A binder for this cupin domain-containing protein from Tomitella faces a chemically mixed site. Its β-strands and loops present aliphatic side chains alongside histidines, acidic residues and exposed backbone groups, so covering the nonpolar surface risks stripping water from polar atoms that then need new partners.

Target sequence: MTDTSPAPAAIPPIALDTVDWIIVGSGVYLAPLHEIEEGAGTAFLRFDEGAVSHQHTHPAGEEMYVISGKLKVGDVTISAGDYLRTPPGVVHEARALTDAVTLIIVPEPLEFL

Starting minibinder, 65 residues in three helices: DEELAQRLMWELVSAGPRDAIRKSAKRFEDLYERLANGEDVEEALKEFEELKEELKRARRERRRQ

Predicted structure:
């Protein structure tokens, strides 16, 4: 006999092709996914080829996973399938070498210098 | 100035709840264009402050409900 208690409803997924892109720079767009109270966030970040996200720091670090394309972050080059964690306090600039899409996890809001 | 414009847009996207930010996408675009190109900068900065306060208010209201 099956249990008649319903399972908890799953949280609906957010598909990459359904998001609204918010401009945050020339050729740089952000789609917020989830907001934890107090401003922490997870988002998709999209770059047009050649776009630059200028220098900033992440006081609790940033995790980045490249969904598509290729980027230069500081002195390192990353591409689809790569994971990069930027430690707290590191200042970096990101430049898209192709059209690129990433997932980022930022525990606290960005600080600019 | 593109660096300043980017800085202000990142500040805005961090100021309020996700739904309010998504609803404001067109205002973000209009603001960025004026700030980056140096057009009507004084008016653009006023709009930036207004939008930032609207987003902060939306966050406060979300928390009360």
């Amino acid at each position: 006999m099956t249990d008649t208690s319903p399972a908890p409803a799953a949280i609906p997924p957010i598909a990459l092709d359904t998001v609204d892109w918010i401009i945050v720079g020339s050729g740089v767009y952000l789609a917020p996914l989830h907001e934890i109270e107090e401003g922490a966030g997870t988002a998709f970040l999209r770059f047009d080829e050649g776009a630059v996200s200028h220098q900033h720091t992440h006081p609790a670090g940033e995790e980045m996973y490249v969904i598509s394309g290729k980027l230069k972050v500081g002195d390192v080059t990353i591409s689809a399938g790569d994971y990069l964690r930027t430690p707290p306090g590191v200042v970096h600039e990101a430049r898209a070498l192709t059209d690129a899409v990433t997932l980022i996890i930022v525990p606290e809001p960005l600080e600019f210098l | 100035d593109e660096e300043l414009a980017q800085r202000l847009m990142w500040e805005l996207v961090s100021a309020g709840p996700r739904d309010a930010i998504r609803k404001s996408a067109k205002r973000f675009e209009d603001l960025y264009e004026r700030l980056a190109n140096g057009e009507d900068v004084e008016e653009a900065l006023k709009e930036f402050e207004e939008l930032k306060e609207e987003l902060k208010r939306a966050r406060r209201e979300r928390r009360r409900q």

All structures and effects on binding described here are computed, not measured. Each round applies its swaps to the baseline, the best design up to that point.

## Round 1: positions 3 and 29

In E3→Q/E29→V, binder E3 rests against target H54, while E29 only grazes target I23. The pair is predicted to be neutral, and the starting design remains the baseline. Q3 keeps the histidine contact and V29 meets I23 more fully, which suggests that neither the charge at position 3 nor this extra nonpolar contact matters much.

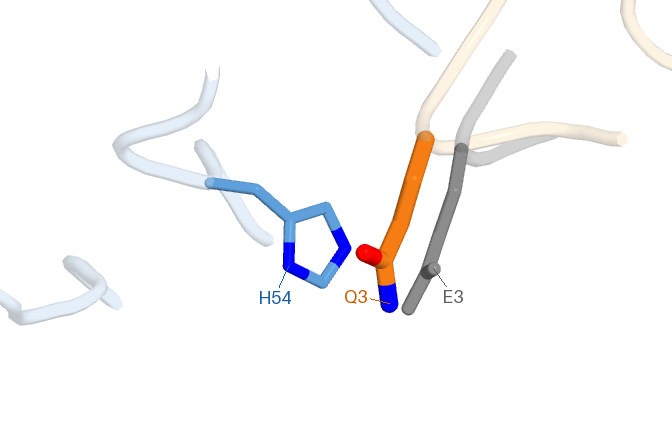
E3→Q beside target H54, with the old side chain in gray, the new one in orange and target residues in blue. The close-ups each come from a single predicted structure, whose polar contacts are dashed; the text goes by what most predictions agree on, which may be fewer bonds.

## Round 2: positions 18 and 21

R18→I/I21→L alters helix 2. R18 lies against target P32 and L33 and hydrogen-bonds to the P32 backbone; I21 brushes target I22 and P32. The variant outperforms the start in silico and becomes the baseline. I18 gives up the hydrogen bond but extends its contact to target H34, while L21 stays marginal. A compact hydrophobe may suit this patch better than arginine, although the swaps are not tested separately.

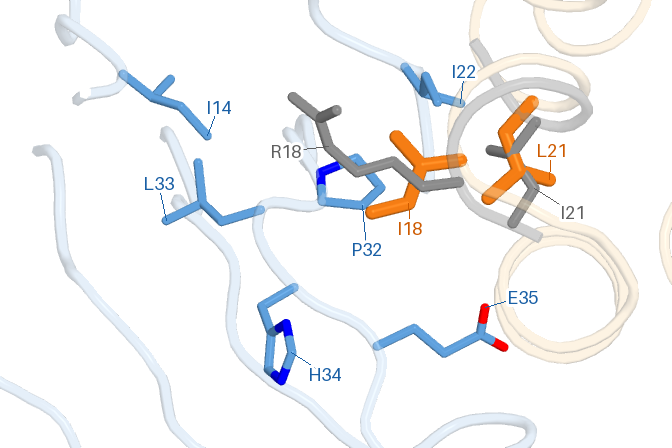
R18→I/I21→L with target I22, P32, L33, H34 and E35.

## Round 3: positions 26 and 30

K26→G/D30→S replaces two helix 2 residues that have no persistent contact with the target. Predicted binding is essentially unchanged, so the baseline stands. Neither new residue reaches the target, which probably explains the tolerance.

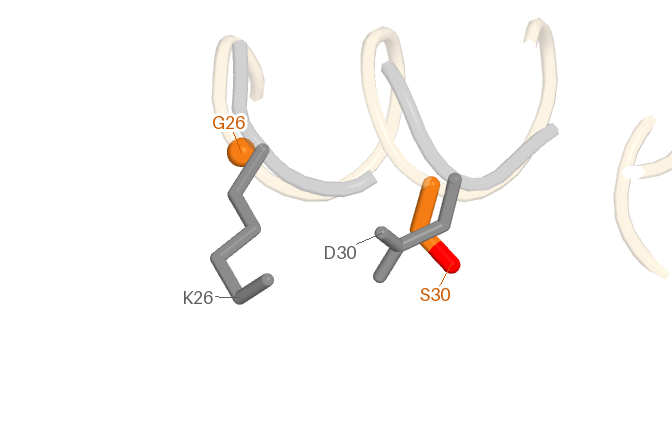
K26→G/D30→S, with no target residue near enough to be drawn.

## Round 4: positions 3 and 32

E3→P/Y32→H revisits the binder residue against target H54 and replaces a tyrosine that covers target I23, G25 and S26, hydrogen-bonding to both the backbone and side chain of S26. This design is a better predicted binder, and both swaps are carried forward. P3 still meets H54, and H32 keeps all but the side-chain hydrogen bond. Binder E2 also gains packing and a backbone hydrogen bond at target S26. The smaller ring may make room for E2, or proline may favor the start of helix 1.

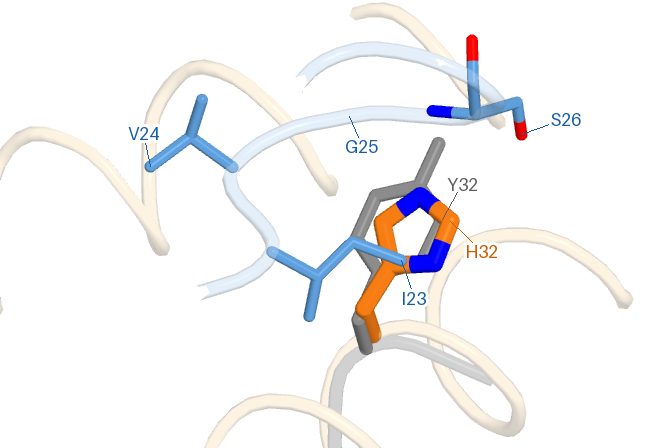
Y32→H with target I23, V24, G25 and S26.

## Round 5: positions 14 and 25

S14→A/A25→K concerns two peripheral binder residues, S14 skimming target G39 and A25 skimming target W21 and I22. The change is predicted to be neutral and is not kept. A14 reaches target F112, as do binder R7 and E11, while K25 remains peripheral. Added contact with the target's C-terminal end appears to be worth little.

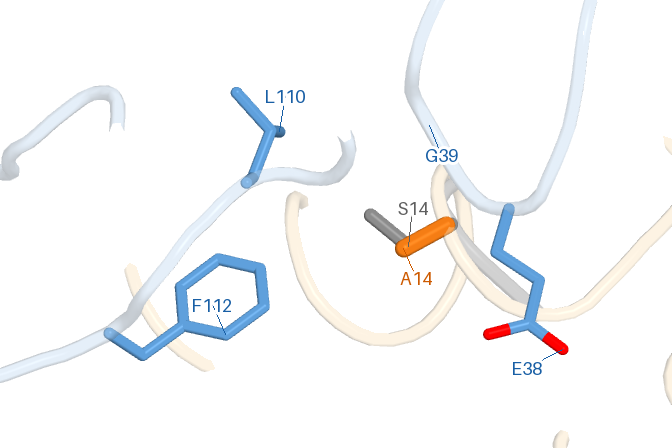
S14→A with target E38, G39, L110 and F112.

## Round 6: positions 6 and 10

Q6→L/W10→I changes one face of helix 1. Q6 contacts target G25, S53 and H54 and hydrogen-bonds to the backbone of V52 and H54. W10 lies among target V24, L30, L45 and H56. The variant underperforms the baseline in silico by a wide margin. L6 cannot form the hydrogen bonds, I10 retains only V24 of the tryptophan's partners, and both now touch target F112. Unpaired backbone groups and an underfilled hydrophobic patch could each contribute.

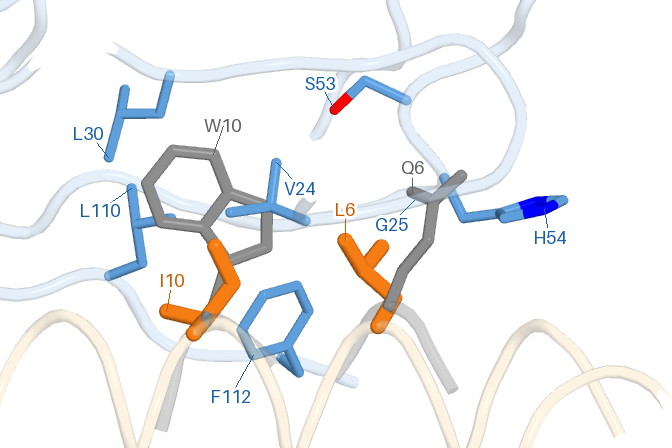
Q6→L/W10→I with target V24, G25, L30, S53, H54, L110 and F112.

## Round 7: positions 2 and 59

E2→T/R59→K acts at opposite ends of the binder. E2 touches target G25 and hydrogen-bonds to S26, and R59 in helix 3 forms salt bridges with target E35 and E38. The combination is predicted to be deleterious. T2 loses contact, though binder D1 partly takes its place, and K59 only grazes E35. Lysine keeps the charge but lacks the broad guanidinium group that may be needed to engage both carboxylates.

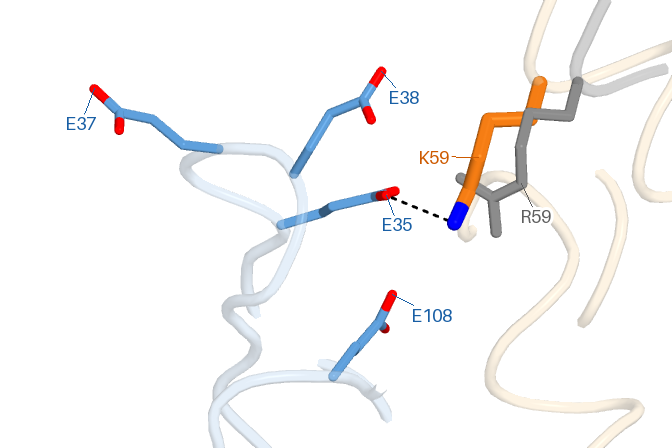
R59→K with target E35, E37, E38 and E108.

## Round 8: positions 14 and 32

S14→M/H32→Y enlarges the serine near target G39 and restores tyrosine where histidine covers target I23, G25 and S26. A poorer predicted binder results. M14 reaches target G39, P109, L110 and F112, and Y32 regains its second hydrogen bond, yet binder E2 no longer packs against S26, nor binder I18 against E35. Either larger side chain could be disturbing the fit nearby.

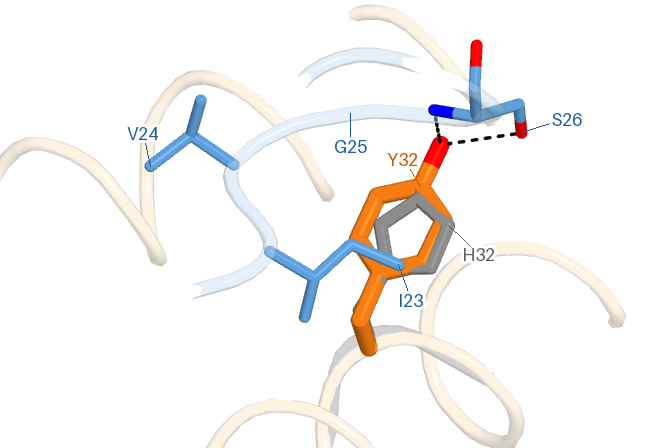
H32→Y with target I23, V24, G25 and S26.

## Round 9: positions 7 and 25

With R7→Q/A25→V, the binder loses an arginine lying against target H56 and an alanine at the edge of target W21 and I22. The design performs on a par with the baseline in silico and is set aside. Q7 contacts target F112 instead, and V25 stays marginal. The salt bridge from binder R63 to target E38 disappears, so both it and the R7 contact seem dispensable.

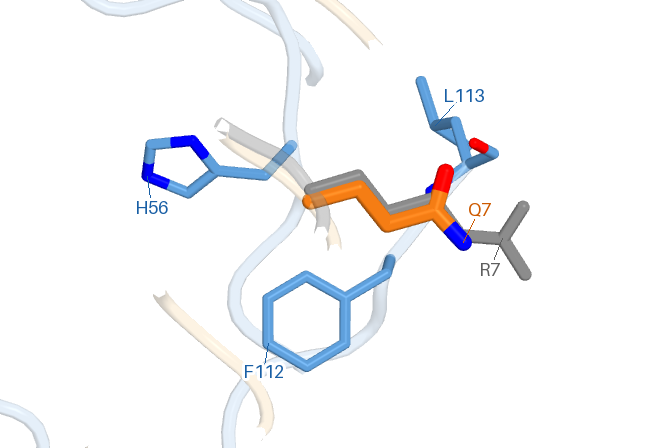
R7→Q with target H56, F112 and L113.

## Round 10: positions 32 and 59

H32→R/R59→Q replaces the histidine bonded to the target S26 backbone and the arginine paired with target E35 and E38. The variant underperforms in silico. R32 lies along target I23, V24 and G25 but misses S26, and binder E2 loses a hydrogen bond there too. Uncharged Q59 makes no lasting contact. Weakened polar contacts at either location could account for the decline.

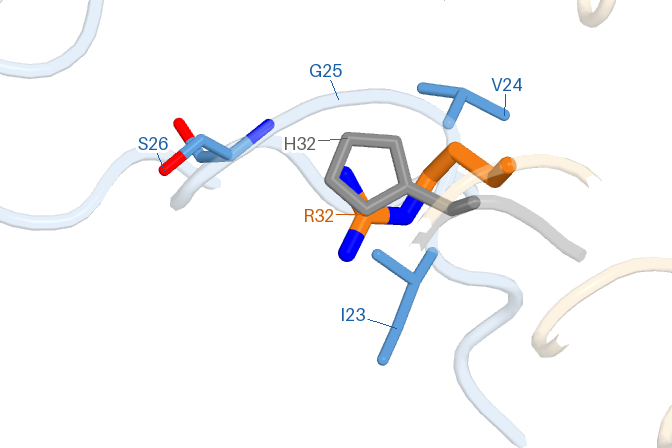
H32→R with target I23, V24, G25 and S26.

## Round 11: positions 10 and 32

W10→Y/H32→W exchanges aromatic rings, one set among target V24, L30, L45 and H56, the other beside target S26. The predicted effect is deleterious. Y10 hydrogen-bonds to target S53 and reaches L110 and F112, but leaves L45 and H56. W32 covers target I23 through S26 without the backbone hydrogen bond. Aromatic character alone seems insufficient, and ring shape probably matters at one or both positions.

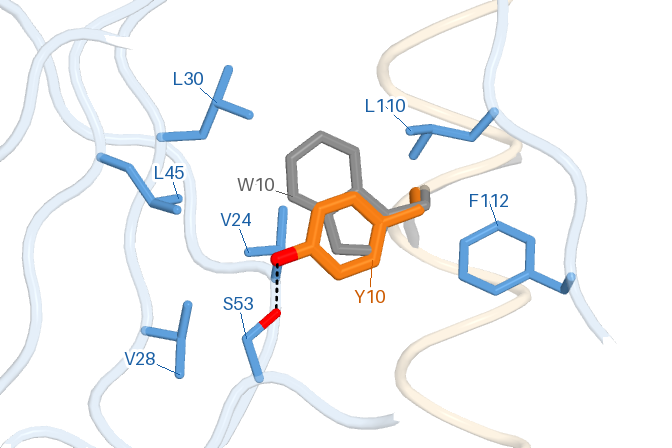
W10→Y with target V24, V28, L30, L45, S53, L110 and F112.

## Round 12: positions 7 and 22

R7→L/R22→L removes two binder arginines, the first touching target H56 and the second hydrogen-bonded to the target P32 backbone. These swaps are predicted to be neutral, leaving the baseline in place. L7 makes no stable contact, while L22 settles against target I22 and P32. Nonpolar packing may offset the lost hydrogen bond, or that bond may contribute little.

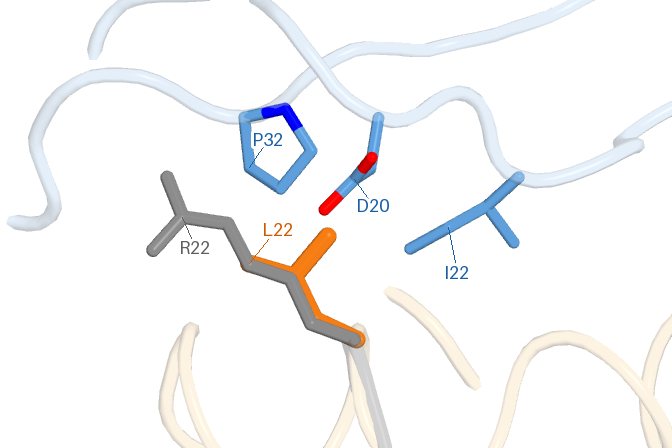
R22→L with target D20, I22 and P32.

## Round 13: positions 16 and 25

G16→L/A25→E changes a glycine close to target E35, in the loop between the binder's first two helices, and the alanine bordering target W21 and I22. This is a much poorer predicted binder. Both new residues hardly contact the target, so direct contacts do not explain the size of the drop. Binder R59 does lose its salt bridge to target E35. The loop may need glycine's backbone freedom, although a cost from the added acid cannot be excluded.

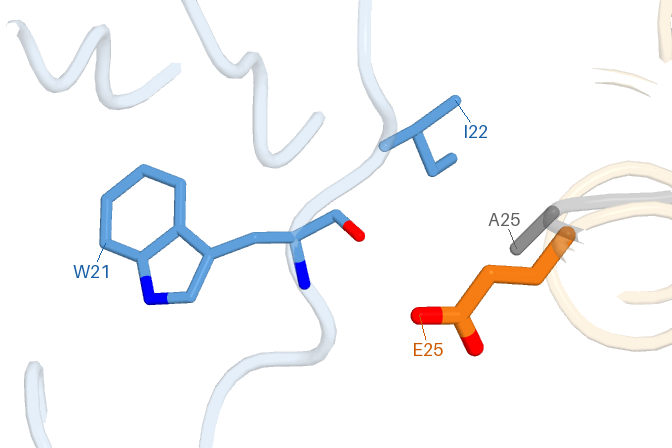
A25→E with target W21 and I22.

## Round 14: positions 2 and 32

E2→D/H32→S shortens both binder side chains that hydrogen-bond to target S26. The design underperforms the baseline in silico. D2 falls out of contact despite keeping its charge, and S32 touches only target I23. The likely problem is reach, since neither replacement gets to S26.

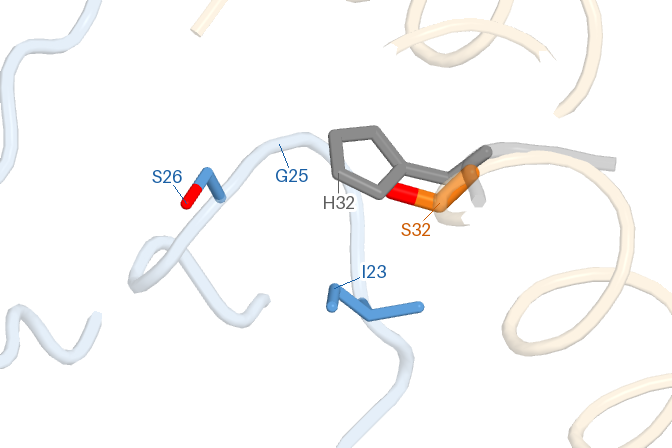
H32→S with target I23, G25 and S26.

## Round 15: positions 6 and 18

Q6→N/I18→K replaces the glutamine bonded to the backbone of target V52 and H54 and the isoleucine spanning target P32 through E35. The pair is predicted to be strongly deleterious. N6, one methylene shorter, loses both hydrogen bonds and touches only target G25. K18 gains hydrogen bonds to target L33 and E35 but packs only against P32. Amide reach at position 6 and nonpolar coverage at position 18 may both be at stake.

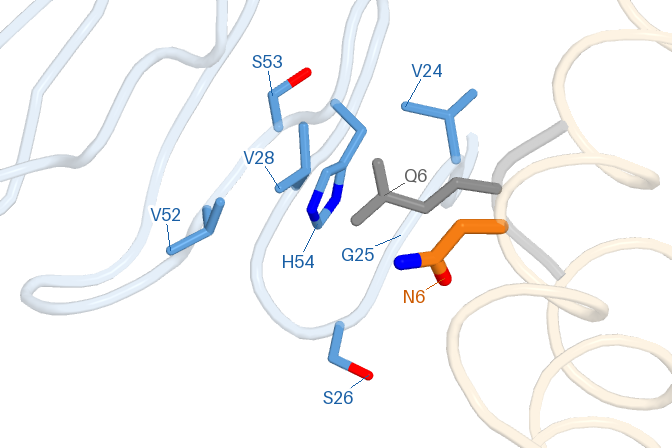
Q6→N with target V24, G25, S26, V28, V52, S53 and H54.

## Round 16: positions 6 and 10

Q6→R/W10→Y again changes the glutamine bonded to target V52 and H54 and the tryptophan on the patch formed by target V24, L30 and L45. The outcome is a poorer predicted binder. R6 contacts target G25 and H54 without the backbone hydrogen bonds, and Y10 touches only target V24 and L110. Arginine's side chain can donate but not accept hydrogen bonds, so it may be unable to mimic the amide.

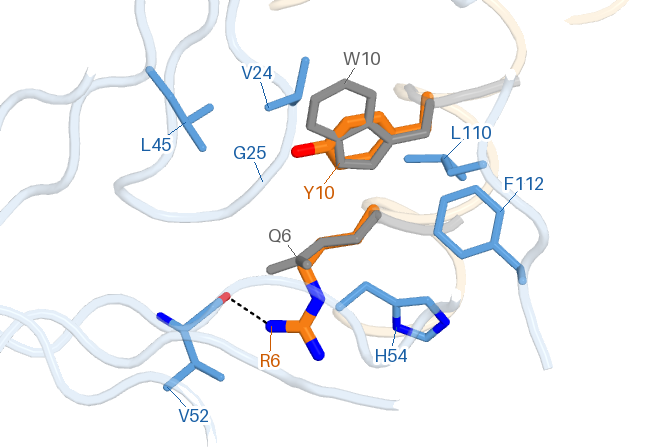
Q6→R/W10→Y with target V24, G25, L45, V52, H54, L110 and F112.

## Round 17: positions 7 and 16

R7→E/G16→K reverses the binder's charge beside target H56 and replaces the loop glycine near target E35. The variant underperforms heavily in silico. E7 keeps the H56 contact, K16 forms no salt bridge, and binder R59 again loses its pairing with E35. The resemblance to round 13 points to the glycine, though the charge reversal may also contribute.

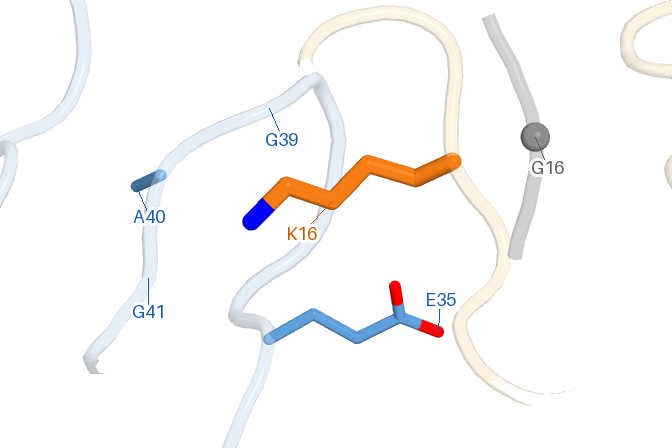
G16→K with target E35, G39, A40 and G41.

## The final design and the target's preferences

The best design is the round 4 baseline, carrying E3→P/R18→I/I21→L/Y32→H. It is a far better predicted binder than the start, and its interface is modelled with confidence.

Final sequence: DEPLAQRLMWELVSAGPIDALRKSAKRFEDLHERLANGEDVEEALKEFEELKEELKRARRERRRQ

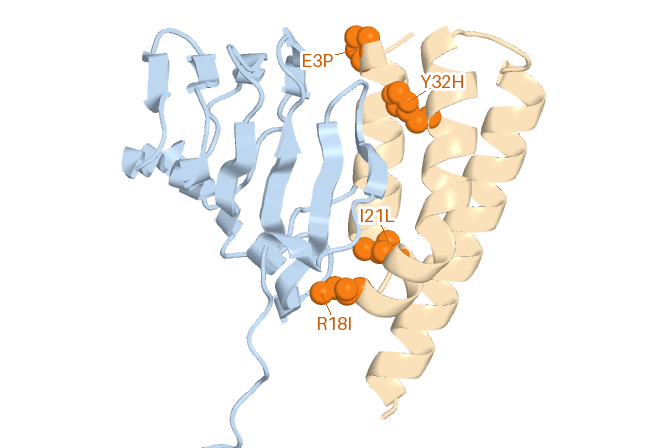
The final complex, with the target in pale blue, the binder in pale orange and side chains that differ from the start as orange spheres.

Because every swap comes paired, individual preferences are inferences. At the center, the predictions favor tryptophan at binder position 10 over target V24, L30 and L45, and glutamine at position 6 to bond with the backbone of target V52 and H54. Nearby, binder M9, V13 and F28 add nonpolar contacts, though they are never varied.

Around that center, the predictions favor isoleucine at binder position 18 along target P32 through E35, glutamate at 2 and histidine at 32 to engage target S26, and arginine at 59 for target E35 and E38. Glycine appears preferred at binder position 16, while positions 7, 22, 25, 26, 29 and 30 accept at least some substitutions.

The predictions argue against shortening the polar side chains that reach these partners, adding bulk to the binder's glycine loop, and trading central contacts for new ones around target L110 and F112.